Q: How can a binder cover exposed leucine, isoleucine and methionine side chains while also satisfying the acidic groups and loop backbone beside them? That is the problem at this site on a carrier domain-containing protein from Paenibacillus, and the binder is a nanobody.

Target: MNKFELVQSIISKIMNVPVEKVTLESVKSDFEHWDSLNQLNLVMELEAIFNVSIPIDEIANIDSVESILHILNSIHN

Starting nanobody: QLQLVESGGGLVQAGGSMRLSCAASRNIVNFYMGWHRQAPGKQRELVAKILGSIPSYADSVKGRFTISRDNTKNTVYLQMNSLKVEDTAVYYCAAIEVPDLEVYWGQGTQVTVSS

Structure prediction before any mutation:
């Protein structure tokens, strides 16, 4: 699976929405359950699936599928 | 509203050990804590963080560094073992508050590893 498809499935699981509701244009405000706790759960799943460590100051910047993909592309494992 | 003060840095020989402390100005139960570092001429990078009770580490420090927290002392620690010259940097304590996700930084402590 590509990076987008993995991110899509992670968000679908954590935000409890159908996978097709998660698009490249999706933002935090599109999801009822994208609160601060689920943002931290999202970080933990991203780190586990992609085998990366996300800097603390980047955690607060996660607000969209695009921002997640940007962070993942910038981290070199 | 949160002040973070790092301590424990200094000069150490390669192969040595050092423990950094980060004292917080108030209760840290609702904070996720971490350590970043910045070497001369490099971007600041994550070293370790602890989210709840789950630590995570940069690949370059896995197996050598251990992050821990003591909520009763409002303090986070970084135990650094098997230090390398490459670990030379200013080490910064960072915290992110749940639920607002506001980020706080300390002023940093210098760690210098000599060969």
């Amino acid at each position: 699976m590509n990076k987008f498809e993995l991110v899509q499935s992670i968000i679908s699981k954590i935000m409890n929405v159908p996978v097709e509701k998660v698009t490249l244009e999706s933002v935090k405000s599109d999801f009822e359950h994208w609160d601060s706790l689920n943002q931290l759960n999202l970080v933990m799943e991203l780190e586990a699936i992609f085998n990366v460590s996300i800097p603390i100051d980047e955690i607060a910047n996660i607000d969209s599928v695009e921002s997640i993909l940007h962070i993942l592309n910038s981290i070199h494992n | 509203q949160l002040q973070l003060v790092e301590s424990g840095g200094g000069l150490v020989q390669a192969g040595g050990s050092m423990r950094l402390s980060c004292a917080a100005s108030r209760n840290i139960v609702n904070f996720y804590m971490g350590w970043h570092r910045q070497a001369p001429g490099k971007q600041r990078e994550l070293v370790a963080k602890i989210l709840g009770s789950i630590p995570s580490y940069a690949d370059s420090v896995k197996g050598r560094f251990t992050i821990s927290r003591d909520n009763t002392k409002n303090t986070v620690y970084l135990q650094m073992n098997s230090l390398k010259v490459e670990d030379t940097a200013v080490y910064y304590c960072a915290a992110i508050e749940v639920p607002d996700l506001e980020v706080y930084w300390g002023q940093g402590t210098q760690v210098t590893v000599s060969s």

A: Every structure and binding outcome here is computed rather than measured. Numbering runs sequentially along each chain, with no antibody scheme. Initially, binder His36, Lys49, Ala94 and Ile96 surround target Ile56, and Lys49 also forms a salt bridge with target Glu47.

Q: Does binding rise with Ala95 to Phe and Ile96 to Trp, both in CDR3?

A: No, it is predicted to fall. Ile96 lies against target Ile56, Ile59 and Ala60, while Ala95 grazes Ile56. Two aromatic rings may crowd this patch, but the design has no reliable pose.

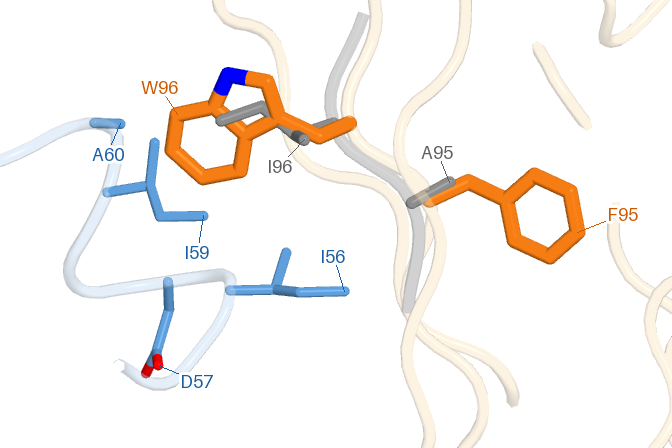
Ala95 to Phe and Ile96 to Trp on the earlier pose, with old side chains gray, new ones orange, and target Ile56, Asp57, Ile59 and Ala60 blue. Dashes in these pictures mark polar contacts in a single prediction; some don't hold up in repeat predictions, and the text doesn't count them.

Q: Do Tyr32 to Lys in CDR1 and Leu101 to His in CDR3 make a stronger or weaker binder than the start?

A: A far weaker one, by prediction. Tyr32 meets target Leu40, and Leu101 meets target Gln39 and Ala60. Polar replacements plausibly suit this largely nonpolar surface poorly, though their placement is uncertain.

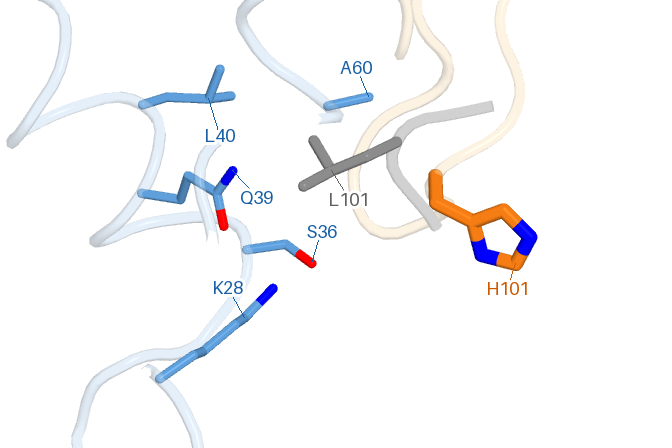
Leu101 to His on the earlier pose, near target Gln39 and Ala60.

Q: Is binding tighter or looser with Ser56 to Asn in CDR2 and Ile96 to Leu?

A: Much tighter in the model, making this the best design so far; both edits carry forward. Ser56 only brushes target Glu47 and Ser53, whereas the longer Asn hydrogen-bonds to Ser53. Leu96 keeps only target Ile59 of its three partners, and binder Leu101 leaves target Ala60. The new bond may help, but neither edit is tested alone.

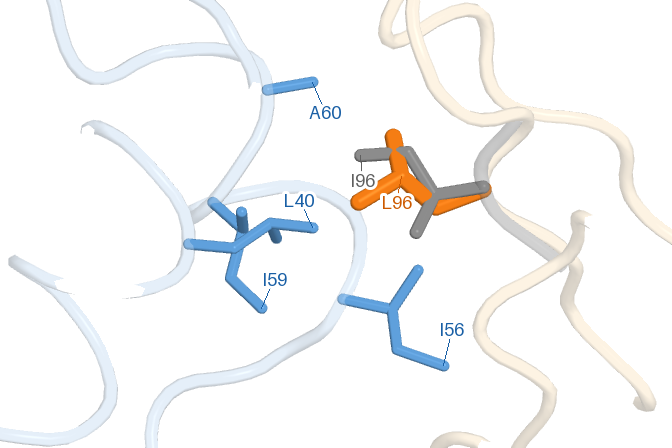
Ile96 to Leu beside target Ile56, Ile59 and Ala60.

Q: Do Met33 to Val and Gly34 to Ile in CDR1 strengthen, weaken or preserve binding?

A: They weaken it greatly, by this estimate. Both original residues only skim target Ile56, and no dependable pose emerges. Branched side chains might disturb the nanobody's own packing.

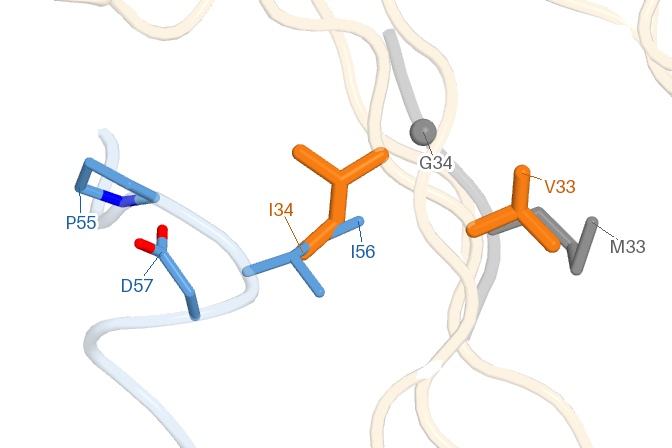
Met33 to Val and Gly34 to Ile on the earlier pose, near target Ile56.

Q: Does binding rise with Lys49 to Ser in CDR2 and Pro99 to Arg in CDR3?

A: No, predicted binding drops sharply. Ser49 still touches target Ile56 but loses the Glu47 salt bridge, the hydrogen bond to target Ile54's backbone and the Ile59 contact. Arg99 keeps proline's backbone bond to target Ser36, so losing lysine seems the likelier cause.

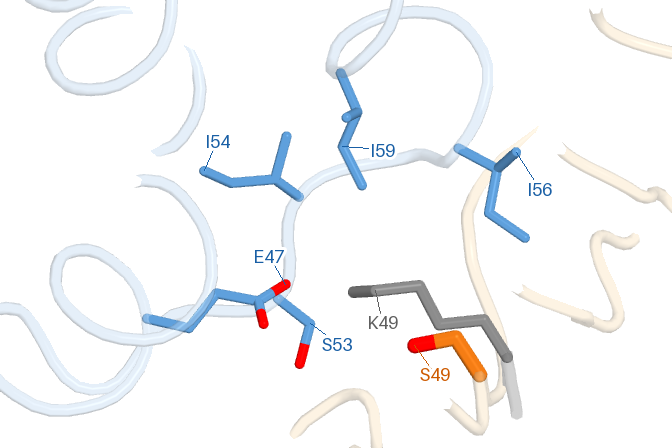
Lys49 to Ser beside target Glu47, Ile54 and Ile56.

Q: Is the design with Ala94 to Val and Leu101 to Ile, both in CDR3, stronger or weaker?

A: Far weaker, as modelled. Val94 still meets target Ile56, while position 101 trades target Ser36 and Gln39 for Ala60. Either the extra bulk or that shift could be responsible.

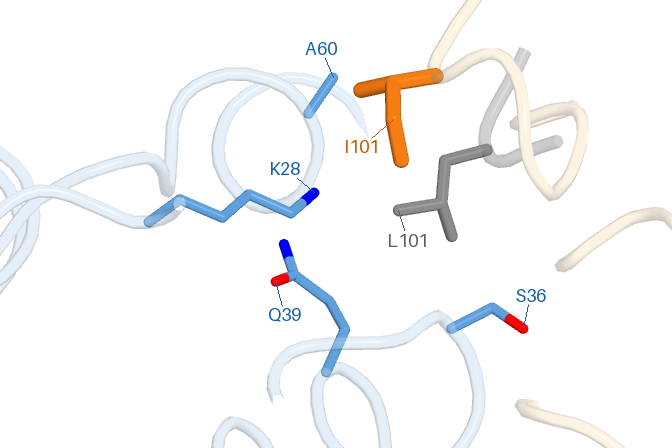
Leu101 to Ile among target Ser36, Gln39 and Ala60.

Q: Does Met33 to Gln alone give tighter or looser binding?

A: Looser, by prediction. Either residue only grazes target Ile56, but binder Lys49 loses its contact with target Ile59. That suggests methionine supports the interface indirectly.

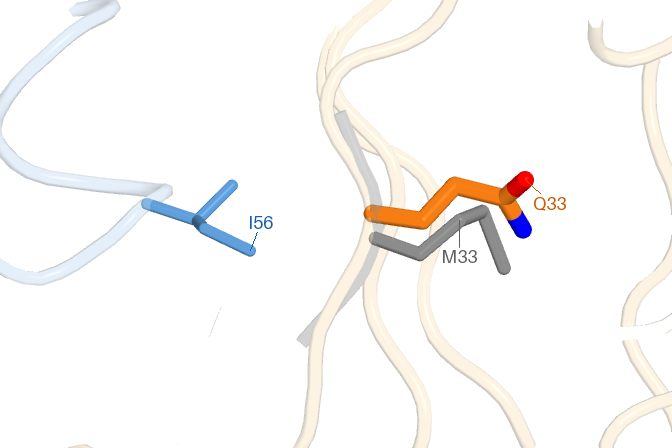
Met33 to Gln near target Ile56.

Q: What is your estimate for Ala58 to His in CDR2 with Leu96 to Arg?

A: Computed binding weakens greatly, with no trustworthy pose. Ala58 hardly reaches target Ser53, while Leu96 rests on target Ile59, where burying a charge would probably be costly.

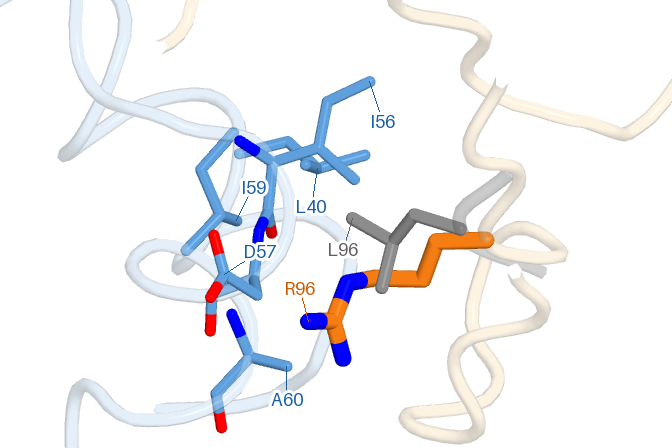
Leu96 to Arg on the earlier pose, near target Ile56 and Ile59.

Q: Does binding rise with Lys49 to Arg and Ala94 to Val?

A: No, it is predicted to fall steeply, and the pose is uncertain. Both original residues touch target Ile56, where larger ones may not fit, even with the charge preserved. Val94 appears in another much weaker design, so arginine cannot be singled out.

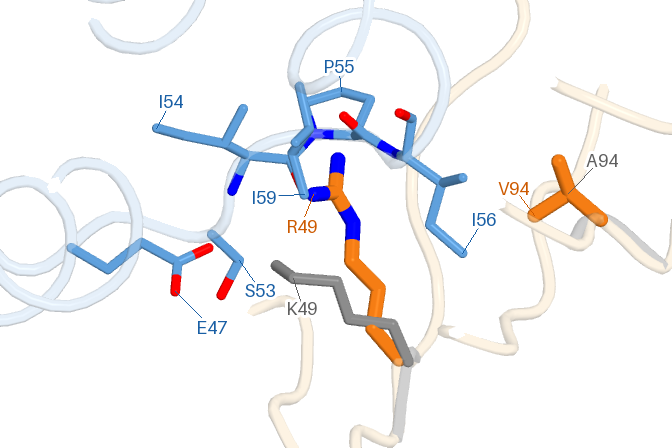
Lys49 to Arg and Ala94 to Val on the earlier pose, near target Glu47 and Ile56.

Q: Does Tyr57 to Asn in CDR2 make a stronger or weaker binder?

A: Neither; modelled binding is about equal. This position hydrogen-bonds to target Ser53 through its backbone, which asparagine also supplies.

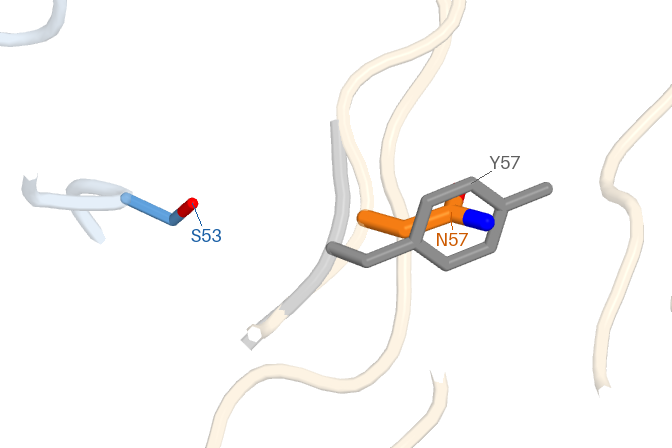
Tyr57 to Asn beside target Ser53.

Q: Is binding tighter or looser with Leu101 to Val and Val103 to Leu in CDR3?

A: Looser in the model. Position 103 stays against target Asp57, but Val101 exchanges target Ser36 and Gln39 for Ala60, and binder Pro99 loses its bond to Ser36. The shift resembles that of Ile101, suggesting that branching near the backbone fits poorly here.

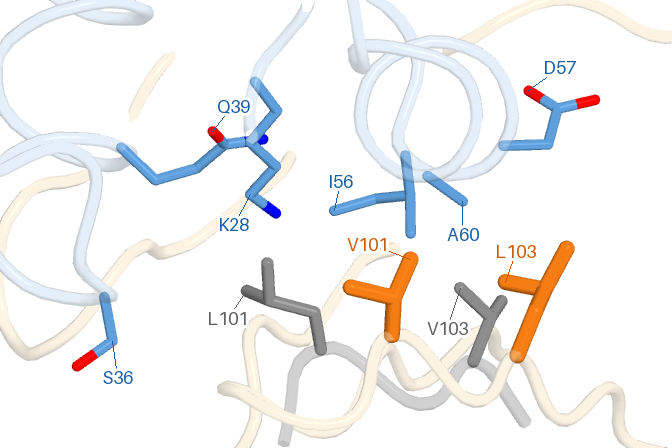
Leu101 to Val and Val103 to Leu near target Ser36, Asp57 and Ala60.

Q: Do Tyr32 to Leu and Asn56 to Thr strengthen, weaken or preserve binding?

A: They preserve it, by this estimate, and neither is kept. Position 32 moves from target Leu40 and Ile59 to Ile56. Thr56 touches target Ser53 without the hydrogen bond. A gain and a loss may be cancelling.

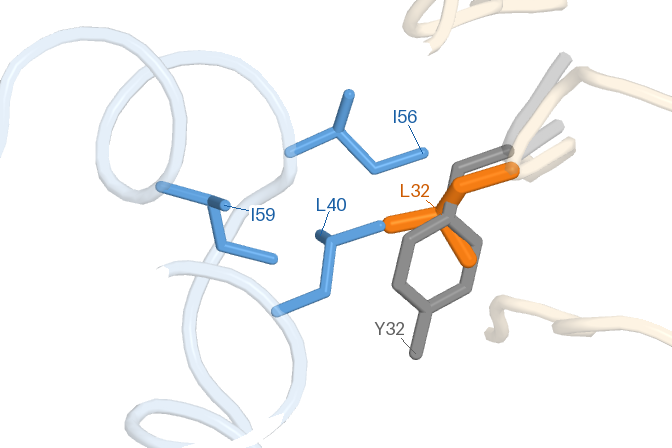
Tyr32 to Leu among target Leu40, Ile56 and Ile59.

Q: Does binding rise when Asn56 to Thr accompanies Asp100 to Thr in CDR3?

A: No, predicted binding stays about level. Thr56 again replaces the bond to target Ser53 with simple contact. Asp100 has no steady partner, and Thr100 only brushes target Ser36.

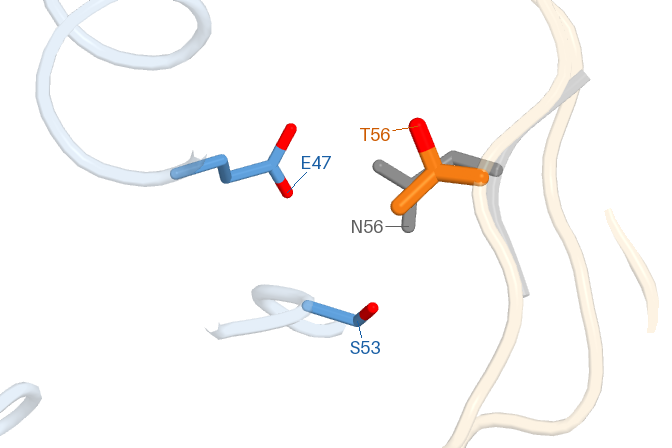
Asn56 to Thr beside target Glu47 and Ser53.

Q: Is Asn56 to Thr with Glu102 to Gly in CDR3 stronger or weaker?

A: Weaker, as computed. Thr56 loses the hydrogen bond and scarcely reaches target Glu47 and Ser53. Neither residue at 102 makes steady target contact, though glycine might loosen the loop.

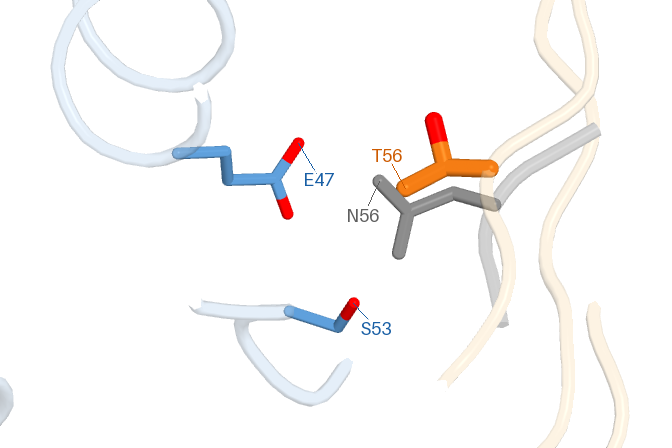
Asn56 to Thr with target Glu47 and Ser53.

Q: Does Tyr32 to Leu alone give tighter or looser binding?

A: Tighter, by prediction, so it joins the best design so far. Leu32 leaves target Leu40 and Ile59 for Ile56, and binder Leu51 takes up Leu40. The smaller side chain may let these nonpolar surfaces settle together, a benefit that Thr56 apparently offsets in the paired design.

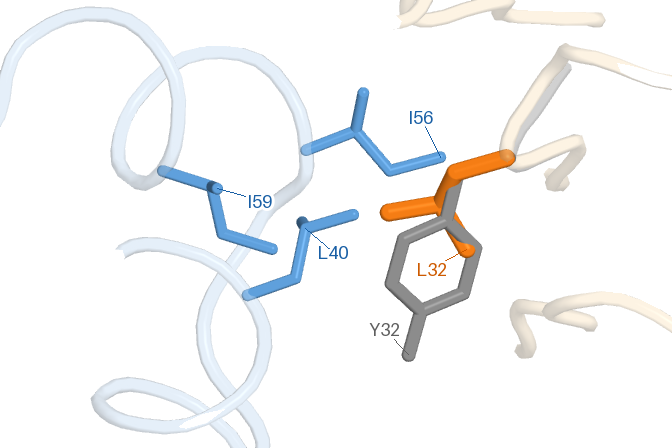
Tyr32 to Leu beside target Leu40, Ile56 and Ile59.

Q: What is your estimate for Val98 to Tyr and Pro99 to Ser in CDR3?

A: Predicted binding strengthens, and both carry forward. Position 98 still meets target Leu40, and 99 keeps its backbone bond to target Ser36. Binder Leu101 gains Leu40 as binder Leu51 shifts to target Met44. A broader ring or freer backbone may improve the packing.

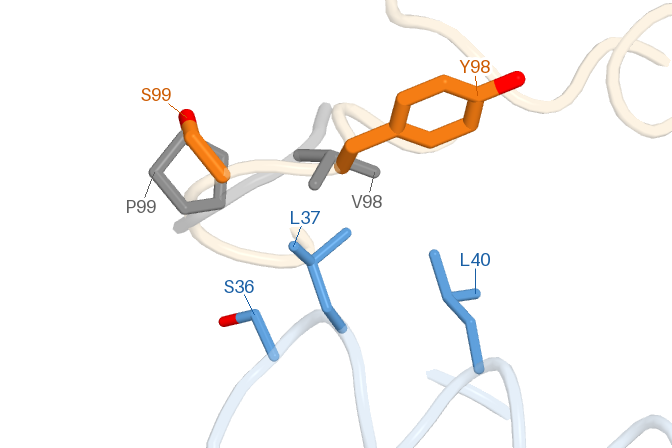
Val98 to Tyr and Pro99 to Ser near target Ser36, Leu37 and Leu40.

Q: Does binding rise with Tyr57 to Phe and Leu101 to Arg?

A: No, it falls sharply in the model. Phe57 keeps the backbone bond to target Ser53. Arg101 abandons target Ser36, Gln39 and Leu40 for a salt bridge with Asp63 and a bond to Ala60's backbone. Binder Ala94 loses target Ile56, and binder Ser99 its bond to Ser36. The new polar contacts apparently cannot repay those losses.

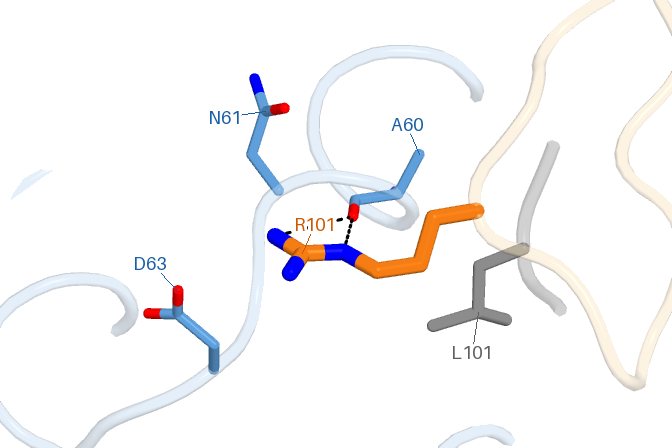
Leu101 to Arg near target Ala60 and Asp63, with the old binder laid onto the new pose.

Q: Which design ranks highest overall?

A: The one carrying Tyr32 to Leu, Ser56 to Asn, Ile96 to Leu, Val98 to Tyr and Pro99 to Ser. Its interface is confidently modelled, and its predicted binding far exceeds the start's.

Sequence: QLQLVESGGGLVQAGGSMRLSCAASRNIVNFLMGWHRQAPGKQRELVAKILGSIPNYADSVKGRFTISRDNTKNTVYLQMNSLKVEDTAVYYCAALEYSDLEVYWGQGTQVTVSS

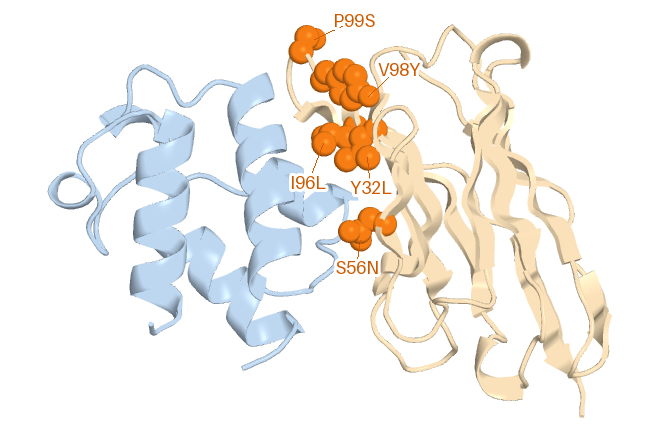
The whole complex, target pale blue and binder pale orange, with side chains that differ from the start as orange spheres.

Q: What does this target want from a binder?

A: The predictions favor closely fitted nonpolar cover: small Ala94 against target Ile56, Leu96 on target Ile59 and Ala60, Leu51 on target Met44, and Tyr98 and Leu101 over target Leu40. They also prefer leucine to tyrosine at binder position 32.

Around that patch they favor polar anchors. Lys49 pairs with target Glu47 and the Ile54 backbone, His36 with target Ile56's backbone, Asn56 with target Ser53, and Arg44 with target Asp57. Binder positions 57 and 99 bond through their backbones and appear more tolerant.

They disfavor replacing binder Met33, Lys49 or Leu101, adding bulk at 34 or 94 to 96, and putting charge at 96, although most of those warnings rest on paired edits.